# Substitutions in an antibody Fv against an HPr domain-containing protein

A helical leucine, ringed by side chains from both antibody chains, is the most distinctive residue of this site. It belongs to the target, an HPr domain-containing protein from Eubacteriales.

Target sequence: MPEAVAEELCVKFRNIDEIQGFAKAVNQFDGDVDLKQGRITIDAKSLLGICSMNIEEEMELQVFNGDAEELKELIKKFLV

Starting antibody Fv: VH: DVQLQESGPSLVKPSQTLSLTCSVTGDSVSGFQTSWIRKFPGNRLEYMGFVFPNGRVIYNPSLKSRISITRDTSKNQYYLDLNSVTTEDTATYYCANLYGDYWGQGTLVTVSA VL: DIVLTQSPATLSVTPGNSVSLSCRASQSVNSQLHWYQQKSHESPRLLIKYTSESVSGIPSRFSGSGSGTDFTLSINSVETEDFGMYFCQQDFDFPFTFGGGTKLEIK

Here is the predicted structure of the unmutated complex.
């Protein structure tokens, strides 16, 4: 059966401090999370990966193997 | 295949600015990313800072007031400036790519009066 | 800053024997712990990334394990070319940090 449709989760960041906070929050989550921007996909738990993106533009979160609502609460202050 | 090479003076006097260049050559070096790492006497390694492909630069907070990393993408060169050096800045300085699989040869810089 | 403590500081081994090198982090770094080798007069060389992922061109006798705060680099059947310094490194949080190193030397 397909999983329940979840609301699209997007983030963007103004500076490195926000990225550090986001990465710490995502790393508390016991599941796999990717960030997508156009054709590029990186591990949302990777501080290096996030910093290499166009962080001031929206990036879409993709959640695997975990409770997406739990993740949403952990990162809600970063959501667009 | 990518090659990195550090260049600059091997001797700098206290209170001066240490200036180094990392030259990147090889296949597909456009948008290359670099970091500067130094190795002190006694084998302690320290990340100094990074420049990412999008041009963002992040510094080690311990160096933030003294360090500047810049780049010239037309020359594929990356520059390190460390101001107000002391003898404690004596180290071998490396440039490397962000993921750590390409390193320059390293250059020893001695800070001495 | 996240402190990485490597032990032992020096490890003496006869070629052909196997060894394990320890790296402990002051707080969890999840799996974002990498291992480097540095021989005399050479630059560091990446051996293992993300705790246990192999790196192209690195002999299979090198392997990594662990998670969170406790990590191990294993070298099966040490060869004479393996002697030198070994460093762990984390890229979990800024500033990224290295361990103090383990010197692997001939017994």
């Amino acid at each position: 059966m397909p999983e329940a449709v979840a609301e699209e989760l997007c983030v963007k960041f103004r500076n490195i401090d926000e990225i550090q906070g986001f990465a710490k929050a995502v790393n508390q989550f016991d599941g796999d999370v990717d960030l997508k921007q156009g054709r590029i996909t990186i591990d949302a738990k990777s501080l290096l990966g996030i910093c290499s993106m166009n962080i001031e533009e929206e990036m879409e979160l993709q959640v695997f193997n975990g409770d997406a609502e739990e993740l949403k609460e952990l990162i809600k202050k970063f959501l667009v | 295949d990518v090659q990195l090479q550090e260049s600059g003076p091997s001797l700098v006097k206290p209170s001066q600015t240490l200036s180094l260049t990392c030259s990147v050559t090889g296949d597909s070096v456009s948008g290359f990313q670099t970091s500067w790492i130094r190795k002190f006497p006694g084998n302690r390694l320290e990340y100094m800072g990074f420049v990412f492909p999008n041009g963002r630069v992040i510094y080690n907070p311990s160096l933030k007031s003294r360090i500047s990393i810049t780049r010239d993408t037309s020359k594929n060169q990356y520059y390190l400036d460390l101001n107000s050096v002391t003898t404690e800045d004596t180290a071998t300085y490396y440039c490397a790519n962000l993921y750590g699989d390409y390193w320059g040869q390293g250059t020893l810089v001695t800070v001495s009066a | 800053d996240i402190v990485l403590t490597q032990s032992p500081a020096t490890l003496s081994v006869t070629p052909g024997n196997s060894v394990s090198l320890s790296c402990r982090a002051s707080q969890s770094v999840n799996s974002q712990l990498h291992w480097y080798q540095q021989k005399s007069h050479e630059s560091p060389r990446l051996l293992i990334k993300y705790t246990s992922e192999s790196v192209s061109g690195i002999p299979s006798r090198f392997s990594g394990s662990g998670s969170g705060t406790d990590f191990t680099l294993s070298i099966n059947s040490v060869e004479t070319e393996d002697f030198g310094m070994y460093f762990c490194q984390q890229d979990f949080d800024f500033p990224f940090t290295f361990g103090g190193g383990t010197k692997l030397e001939i017994k």

All structures and effects here are computational, so a prediction decides each outcome and no assay is involved. Numbering is sequential along each chain. Binder residues are marked heavy or light, and unmarked residues, including that leucine, Leu48, are the target's. Each variant is compared with the parent, the best design so far.

## Light Asp91Asn + Phe92Tyr

Q: Could light Asp91Asn + Phe92Tyr boost predicted binding?

A: No, it likely reduces binding. In the parent, these CDR-L3 residues pack against Leu48 and Asn27, respectively. The variant removes a charge and adds a hydroxyl, but has no reliable pose to show which matters. The parent stays.

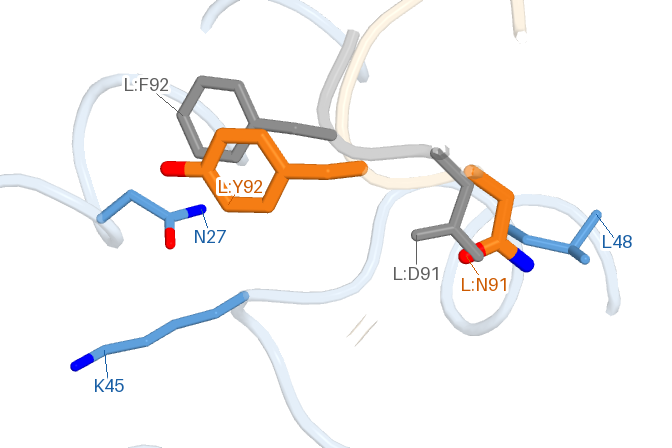
Light Asp91Asn + Phe92Tyr near target Asn27, Lys45 and Leu48, with old side chains gray, new ones orange and target residues blue. Here and below, any dashes link polar atoms that lie close in one sampled model; the text follows the consensus of the predictions, so the two can differ.

## Light Ser52Thr

Q: Should I expect light Ser52Thr to leave binding intact, or change it?

A: Expect it to stay about intact. Neither side chain makes steady target contact from this CDR-L2 position, so the extra methyl probably has nothing to act on. The parent stays.

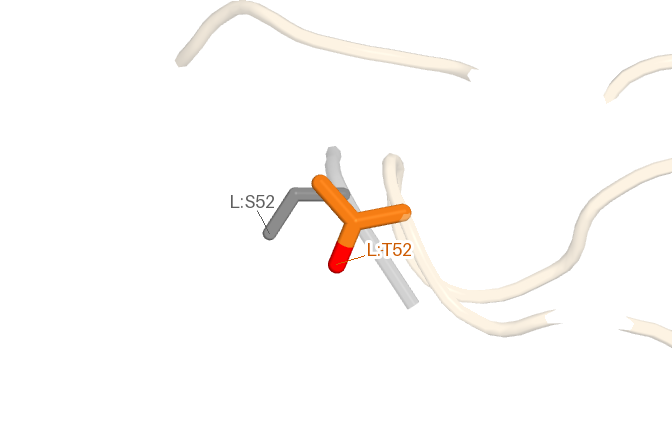
Light Ser52Thr, with no target residue close enough to draw.

## Heavy Arg56Ala + light Asp93Tyr

Q: What is the predicted impact of heavy Arg56Ala + light Asp93Tyr?

A: Predicted binding strength decreases. Heavy Arg56 in CDR-H2 rests against Ile55, while light Asp93 in CDR-L3 hydrogen-bonds to Gln20 and forms a salt bridge with Lys24. Alanine's short reach or tyrosine's bulk could be responsible, but the variant's pose is too uncertain to tell. The parent stays.

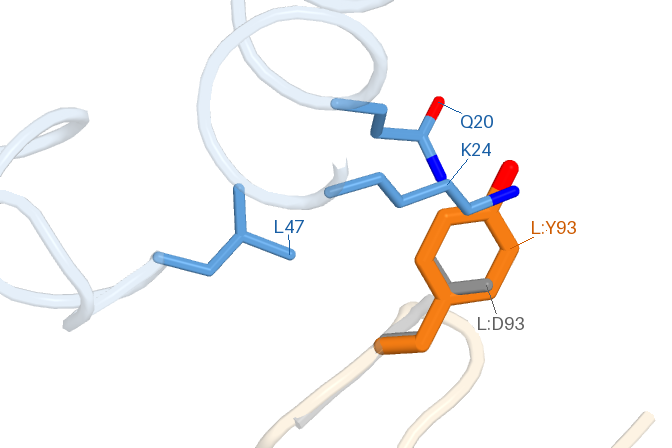
Light Asp93Tyr, laid onto the parent's pose, near target Gln20, Lys24 and Leu47.

## Heavy Phe52Thr + light Tyr50Gly + Asp91Leu + Phe96Glu

Q: Could these four substitutions raise predicted affinity?

A: No, they likely lower it, and the model cannot place the variant confidently. Heavy Phe52 covers Leu48 and Cys51, light Asp91 and light Phe96 also meet Leu48, and light Tyr50 grazes Ser46. Stripping two rings from around Leu48 and adding a glutamate there plausibly spoils hydrophobic packing, though no substitution is isolated. The parent stays.

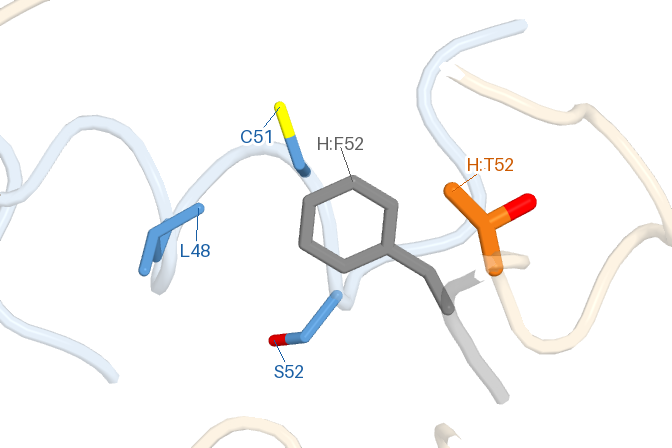
Heavy Phe52Thr near target Leu48, Cys51 and Ser52.

## Light Asp91Glu + Phe94Leu

Q: Should I expect light Asp91Glu + Phe94Leu to change binding?

A: Yes, expect a change for the better. Light Glu91 still packs against Leu48. Light Leu94 keeps the phenylalanine's contacts with Ile16, Gln20 and Leu47 but gives up Cys51. Elsewhere, light Asn30 gains packing and a backbone hydrogen bond at Asn27. CDR-L3 may sit more comfortably, though the credit cannot be divided. This variant becomes the parent.

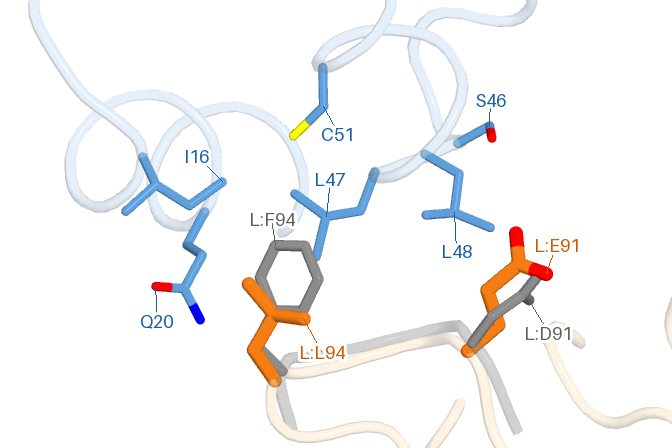
Light Asp91Glu + Phe94Leu near target Ile16, Gln20, Leu47, Leu48 and Cys51.

## Light Asn30Tyr

Q: How does light Asn30Tyr affect predicted binding strength?

A: Predicted strength increases. This CDR-L1 position gives up its hydrogen bonds to Asn27 and instead lays a ring across Asn27 and Gln28. Light Gln32 also loses its bond to the Lys45 backbone. Broader packing apparently outweighs these losses, perhaps because exposed hydrogen bonds compete with water. This variant becomes the parent.

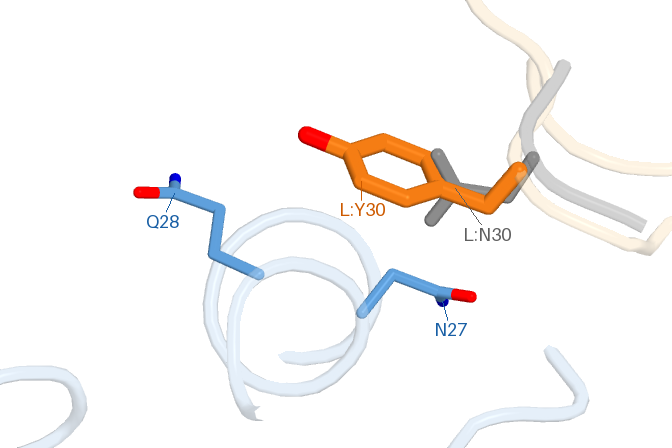
Light Asn30Tyr near target Asn27 and Gln28.

## Light Asp93Ser

Q: Could light Asp93Ser boost predicted binding?

A: No, binding likely stays level. The Gln20 hydrogen bond and Lys24 salt bridge give way to faint contacts, while the light Leu94 backbone gains a bond to Gln20. That bond may compensate, and the salt bridge appears dispensable. The parent stays.

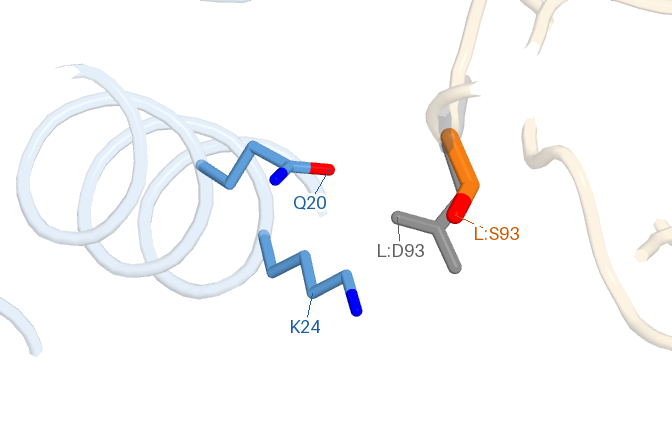
Light Asp93Ser near target Gln20 and Lys24.

## Heavy Leu98Val + light Leu94Asp

Q: Should I expect heavy Leu98Val + light Leu94Asp to preserve binding, or change it?

A: Expect a large change for the worse, with no dependable pose. Heavy Leu98 in CDR-H3 packs against Leu48, and light Leu94 against Ile16, Gln20 and Leu47. Valine shortens the first side chain, and aspartate brings charge to a largely hydrophobic patch. Either could be costly. The parent stays.

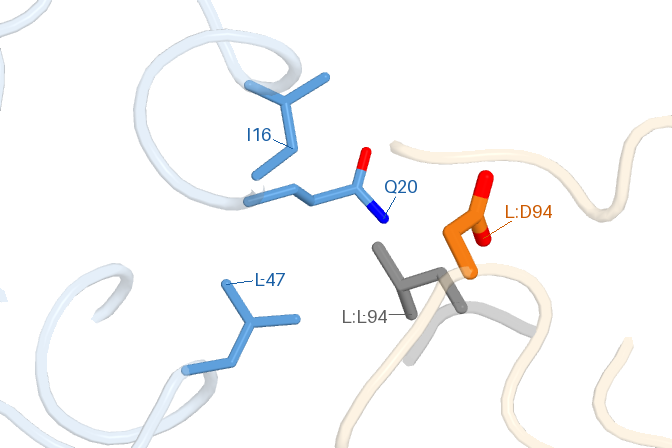
Light Leu94Asp near target Ile16, Gln20 and Leu47.

## Heavy Tyr99Gln + light Tyr30Trp + Tyr50Ile + Phe96Tyr

Q: What is the predicted impact of these four substitutions?

A: Predicted binding strength falls sharply, and the variant's placement is uncertain. Heavy Tyr99 and light Tyr50 only brush the target, whereas light Tyr30 covers Asn27 and Gln28, and light Phe96 covers Leu47 and Leu48. A bulkier ring at the former site or a hydroxyl among the leucines might fit poorly, but neither is tested alone. The parent stays.

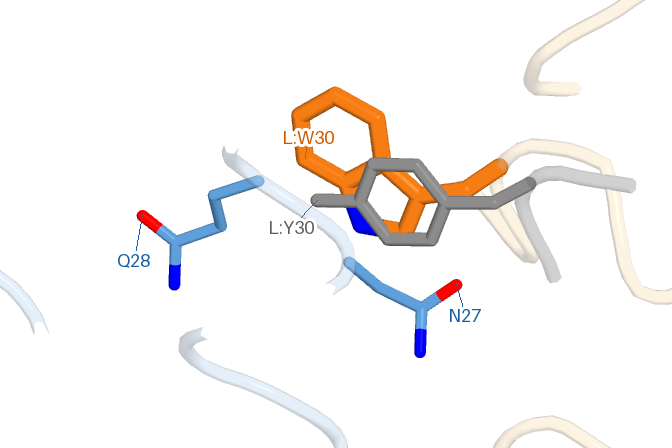
Light Tyr30Trp near target Asn27 and Gln28.

## Light Gln32Glu

Q: Could light Gln32Glu improve predicted affinity?

A: No, it likely reduces affinity greatly. The CDR-L1 glutamine hydrogen-bonds to Asn27, while glutamate only skims Asn27, Lys45 and Ser46. Although similar in shape, glutamate lacks a side-chain hydrogen-bond donor and gains no salt bridge here. An unpaired charge at the interface may explain the drop. The parent stays.

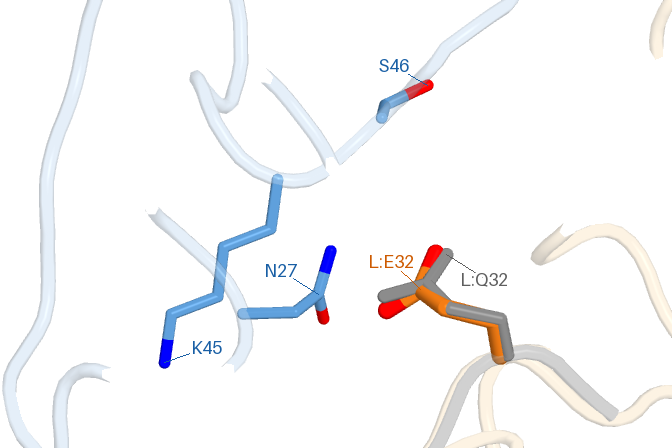
Light Gln32Glu near target Asn27, Lys45 and Ser46.

## Light Asp93Thr + Phe96Trp

Q: Should I expect light Asp93Thr + Phe96Trp to leave binding intact, or change it?

A: Expect it to change much for the worse. Light Thr93 keeps the Gln20 bond but loses Lys24. Light Trp96 still meets Leu47 and Leu48, while heavy Phe52 loses Leu48. New hydrogen bonds form to Gln20 and the backbones of Lys45 and Leu48, so the contacts explain the drop poorly. Since serine is tolerated at light 93, crowding by tryptophan is a reasonable guess. The parent stays.

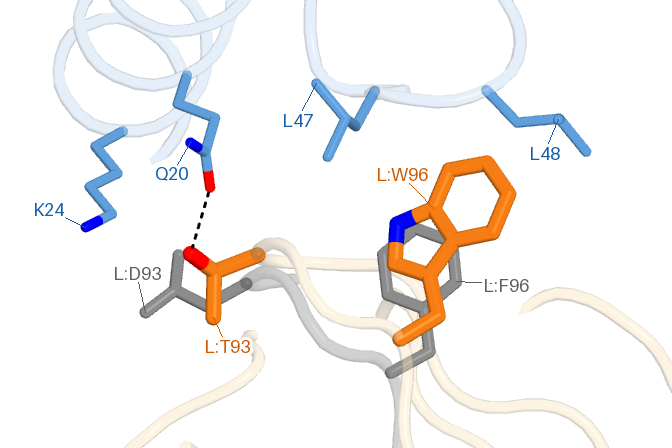
Light Asp93Thr + Phe96Trp near target Gln20, Lys24, Leu47 and Leu48.

## Heavy Pro53Leu + light Glu91Ala

Q: How does heavy Pro53Leu + light Glu91Ala affect predicted binding strength?

A: Predicted strength increases. The CDR-H2 proline hardly reaches Ser52, whereas leucine packs against Met53. Light Ala91 keeps the Leu48 contact without a charge. Heavy Phe52 trades Leu48 for Ile16, heavy Phe50 meets Cys51, and heavy Gln33 bonds to the Cys51 backbone. Light Gln32 loses its Asn27 bond, which is evidently not essential. Added hydrophobic packing and charge removal could each help. This variant becomes the parent.

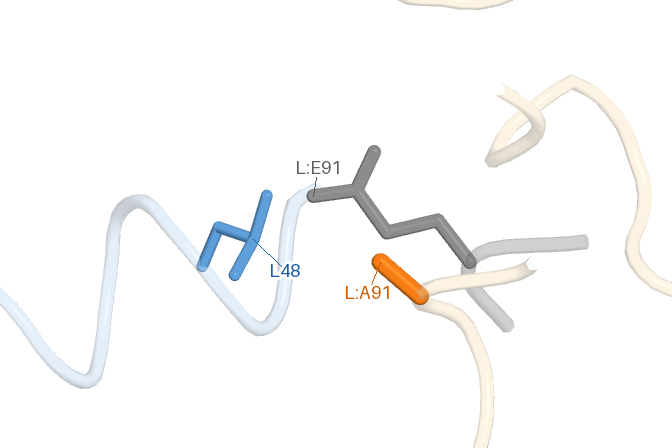
Light Glu91Ala near target Leu48.

## Light Tyr30Ala + Ala91Tyr

Q: Could light Tyr30Ala + Ala91Tyr boost predicted binding?

A: No, it likely weakens binding. Light Ala30 retains little of the ring's contact with Asn27. Light Tyr91 still packs against Leu48, but light His34 loses that residue and light Phe92 loses Lys24. Light Gln32 swaps its Lys45 backbone bond for packing against Ser46. Removing a useful ring and crowding Leu48 may both contribute. The parent stays.

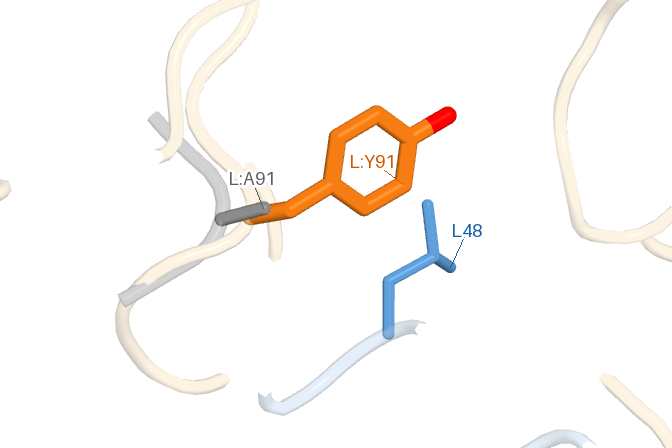
Light Ala91Tyr near target Leu48.

## Light Gln32Tyr + Phe92Gly

Q: Should I expect light Gln32Tyr + Phe92Gly to change binding?

A: Yes, expect it to become much weaker. Light Tyr32 keeps the Lys45 backbone bond, adds one to Asp43 and packs against Lys45 and Ser46. Light Gly92, however, abandons Lys24 and Asn27 and just grazes Leu47. Heavy Phe52 loses Ile16, light His34 loses Leu48, and light Tyr50 loses Ser46. The missing ring, a more flexible CDR-L3 or the added bulk may unsettle the fit. The parent stays.

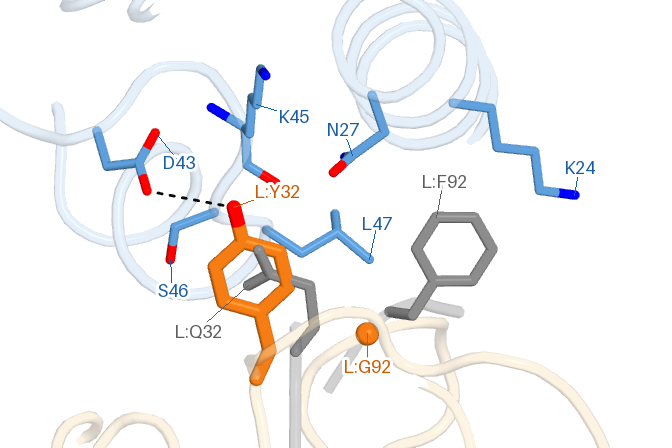
Light Gln32Tyr + Phe92Gly near target Lys24, Asn27, Asp43, Lys45, Ser46 and Leu47.

## Heavy Gln33Val + Tyr99Gln + light Phe92Tyr + Asp93Ser

Q: What is the predicted impact of these four substitutions?

A: Predicted binding strength increases. Heavy Val33 in CDR-H1 replaces a bond to the Cys51 backbone with packing against Ser52. Heavy Gln99 gives up the tyrosine's Leu48 and Ser52 packing and its Ser52 hydrogen bond, and heavy Leu98 also loses Ser52. Light Tyr92 still covers Lys24 and Asn27, while light Ser93 hydrogen-bonds to Gln20 and Lys24 without a salt bridge.

The contacts do not clearly explain the gain. Heavy Tyr99Gln and light Phe92Tyr each appear in an earlier, lower-ranked variant, so a combination's outcome need not describe its members. This variant becomes the parent.

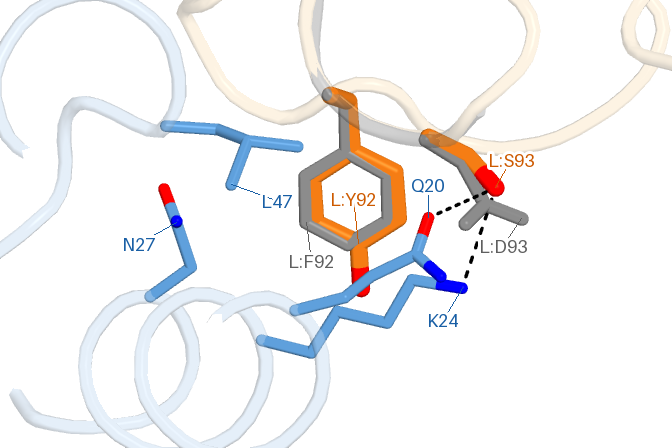
Light Phe92Tyr + Asp93Ser near target Gln20, Lys24, Asn27 and Leu47.

## Heavy Arg56Lys

Q: Could heavy Arg56Lys raise predicted affinity?

A: No, affinity likely stays level. The arginine now packs against Glu56 and forms a salt bridge with it, while lysine makes only marginal contact with Arg14. That bridge seems to contribute little. The parent stays.

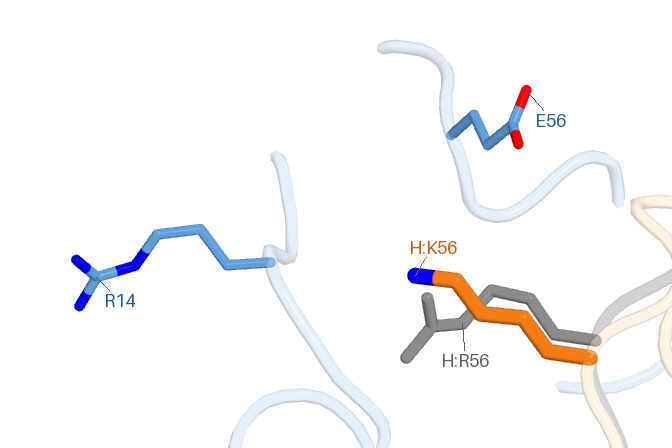
Heavy Arg56Lys near target Arg14 and Glu56.

## What this target wants from a binder

The best design carries heavy Gln33Val + Pro53Leu + Tyr99Gln and light Asn30Tyr + Asp91Ala + Phe92Tyr + Asp93Ser + Phe94Leu. It has a confidently modelled interface and far better predicted binding than the start.

Final sequence: VH: DVQLQESGPSLVKPSQTLSLTCSVTGDSVSGFVTSWIRKFPGNRLEYMGFVFLNGRVIYNPSLKSRISITRDTSKNQYYLDLNSVTTEDTATYYCANLQGDYWGQGTLVTVSA VL: DIVLTQSPATLSVTPGNSVSLSCRASQSVYSQLHWYQQKSHESPRLLIKYTSESVSGIPSRFSGSGSGTDFTLSINSVETEDFGMYFCQQAYSLPFTFGGGTKLEIK

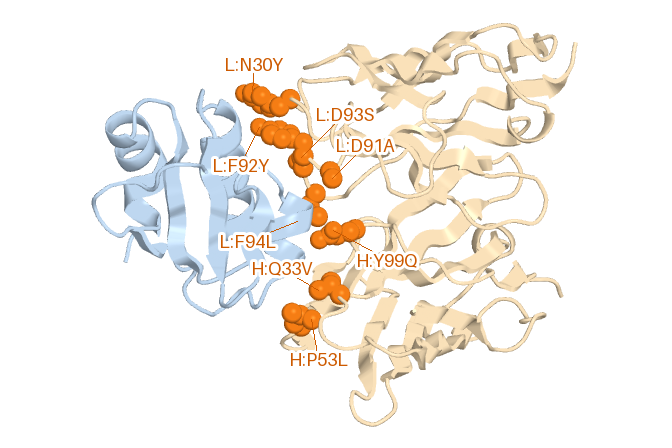
The final complex, with the target pale blue, the binder pale orange and side chains that differ from the start as orange spheres.

The predictions favor hydrophobic cover for Ile16, Leu47, Leu48 and Cys51, supplied by heavy Phe50, Phe52, Ile58 and Leu98 and light Leu94 and Phe96. A small, uncharged residue at light 91 suits the space beside Leu48, and heavy Leu53 extends the packing to Met53 and Asn54.

Along the helical face from Gln20 to Gln28, they favor tyrosine at light 30, an aromatic ring at light 92, and serine or aspartate at light 93. Light 32 fares best as glutamine. The salt bridges to Lys24 and Glu56 appear optional.

The clearest thing to avoid is glutamate at light 32. Evidence from combined substitutions also argues against aspartate at light 94, tyrosine at light 91, removing the rings at light 30 or 92, and replacing light Phe96.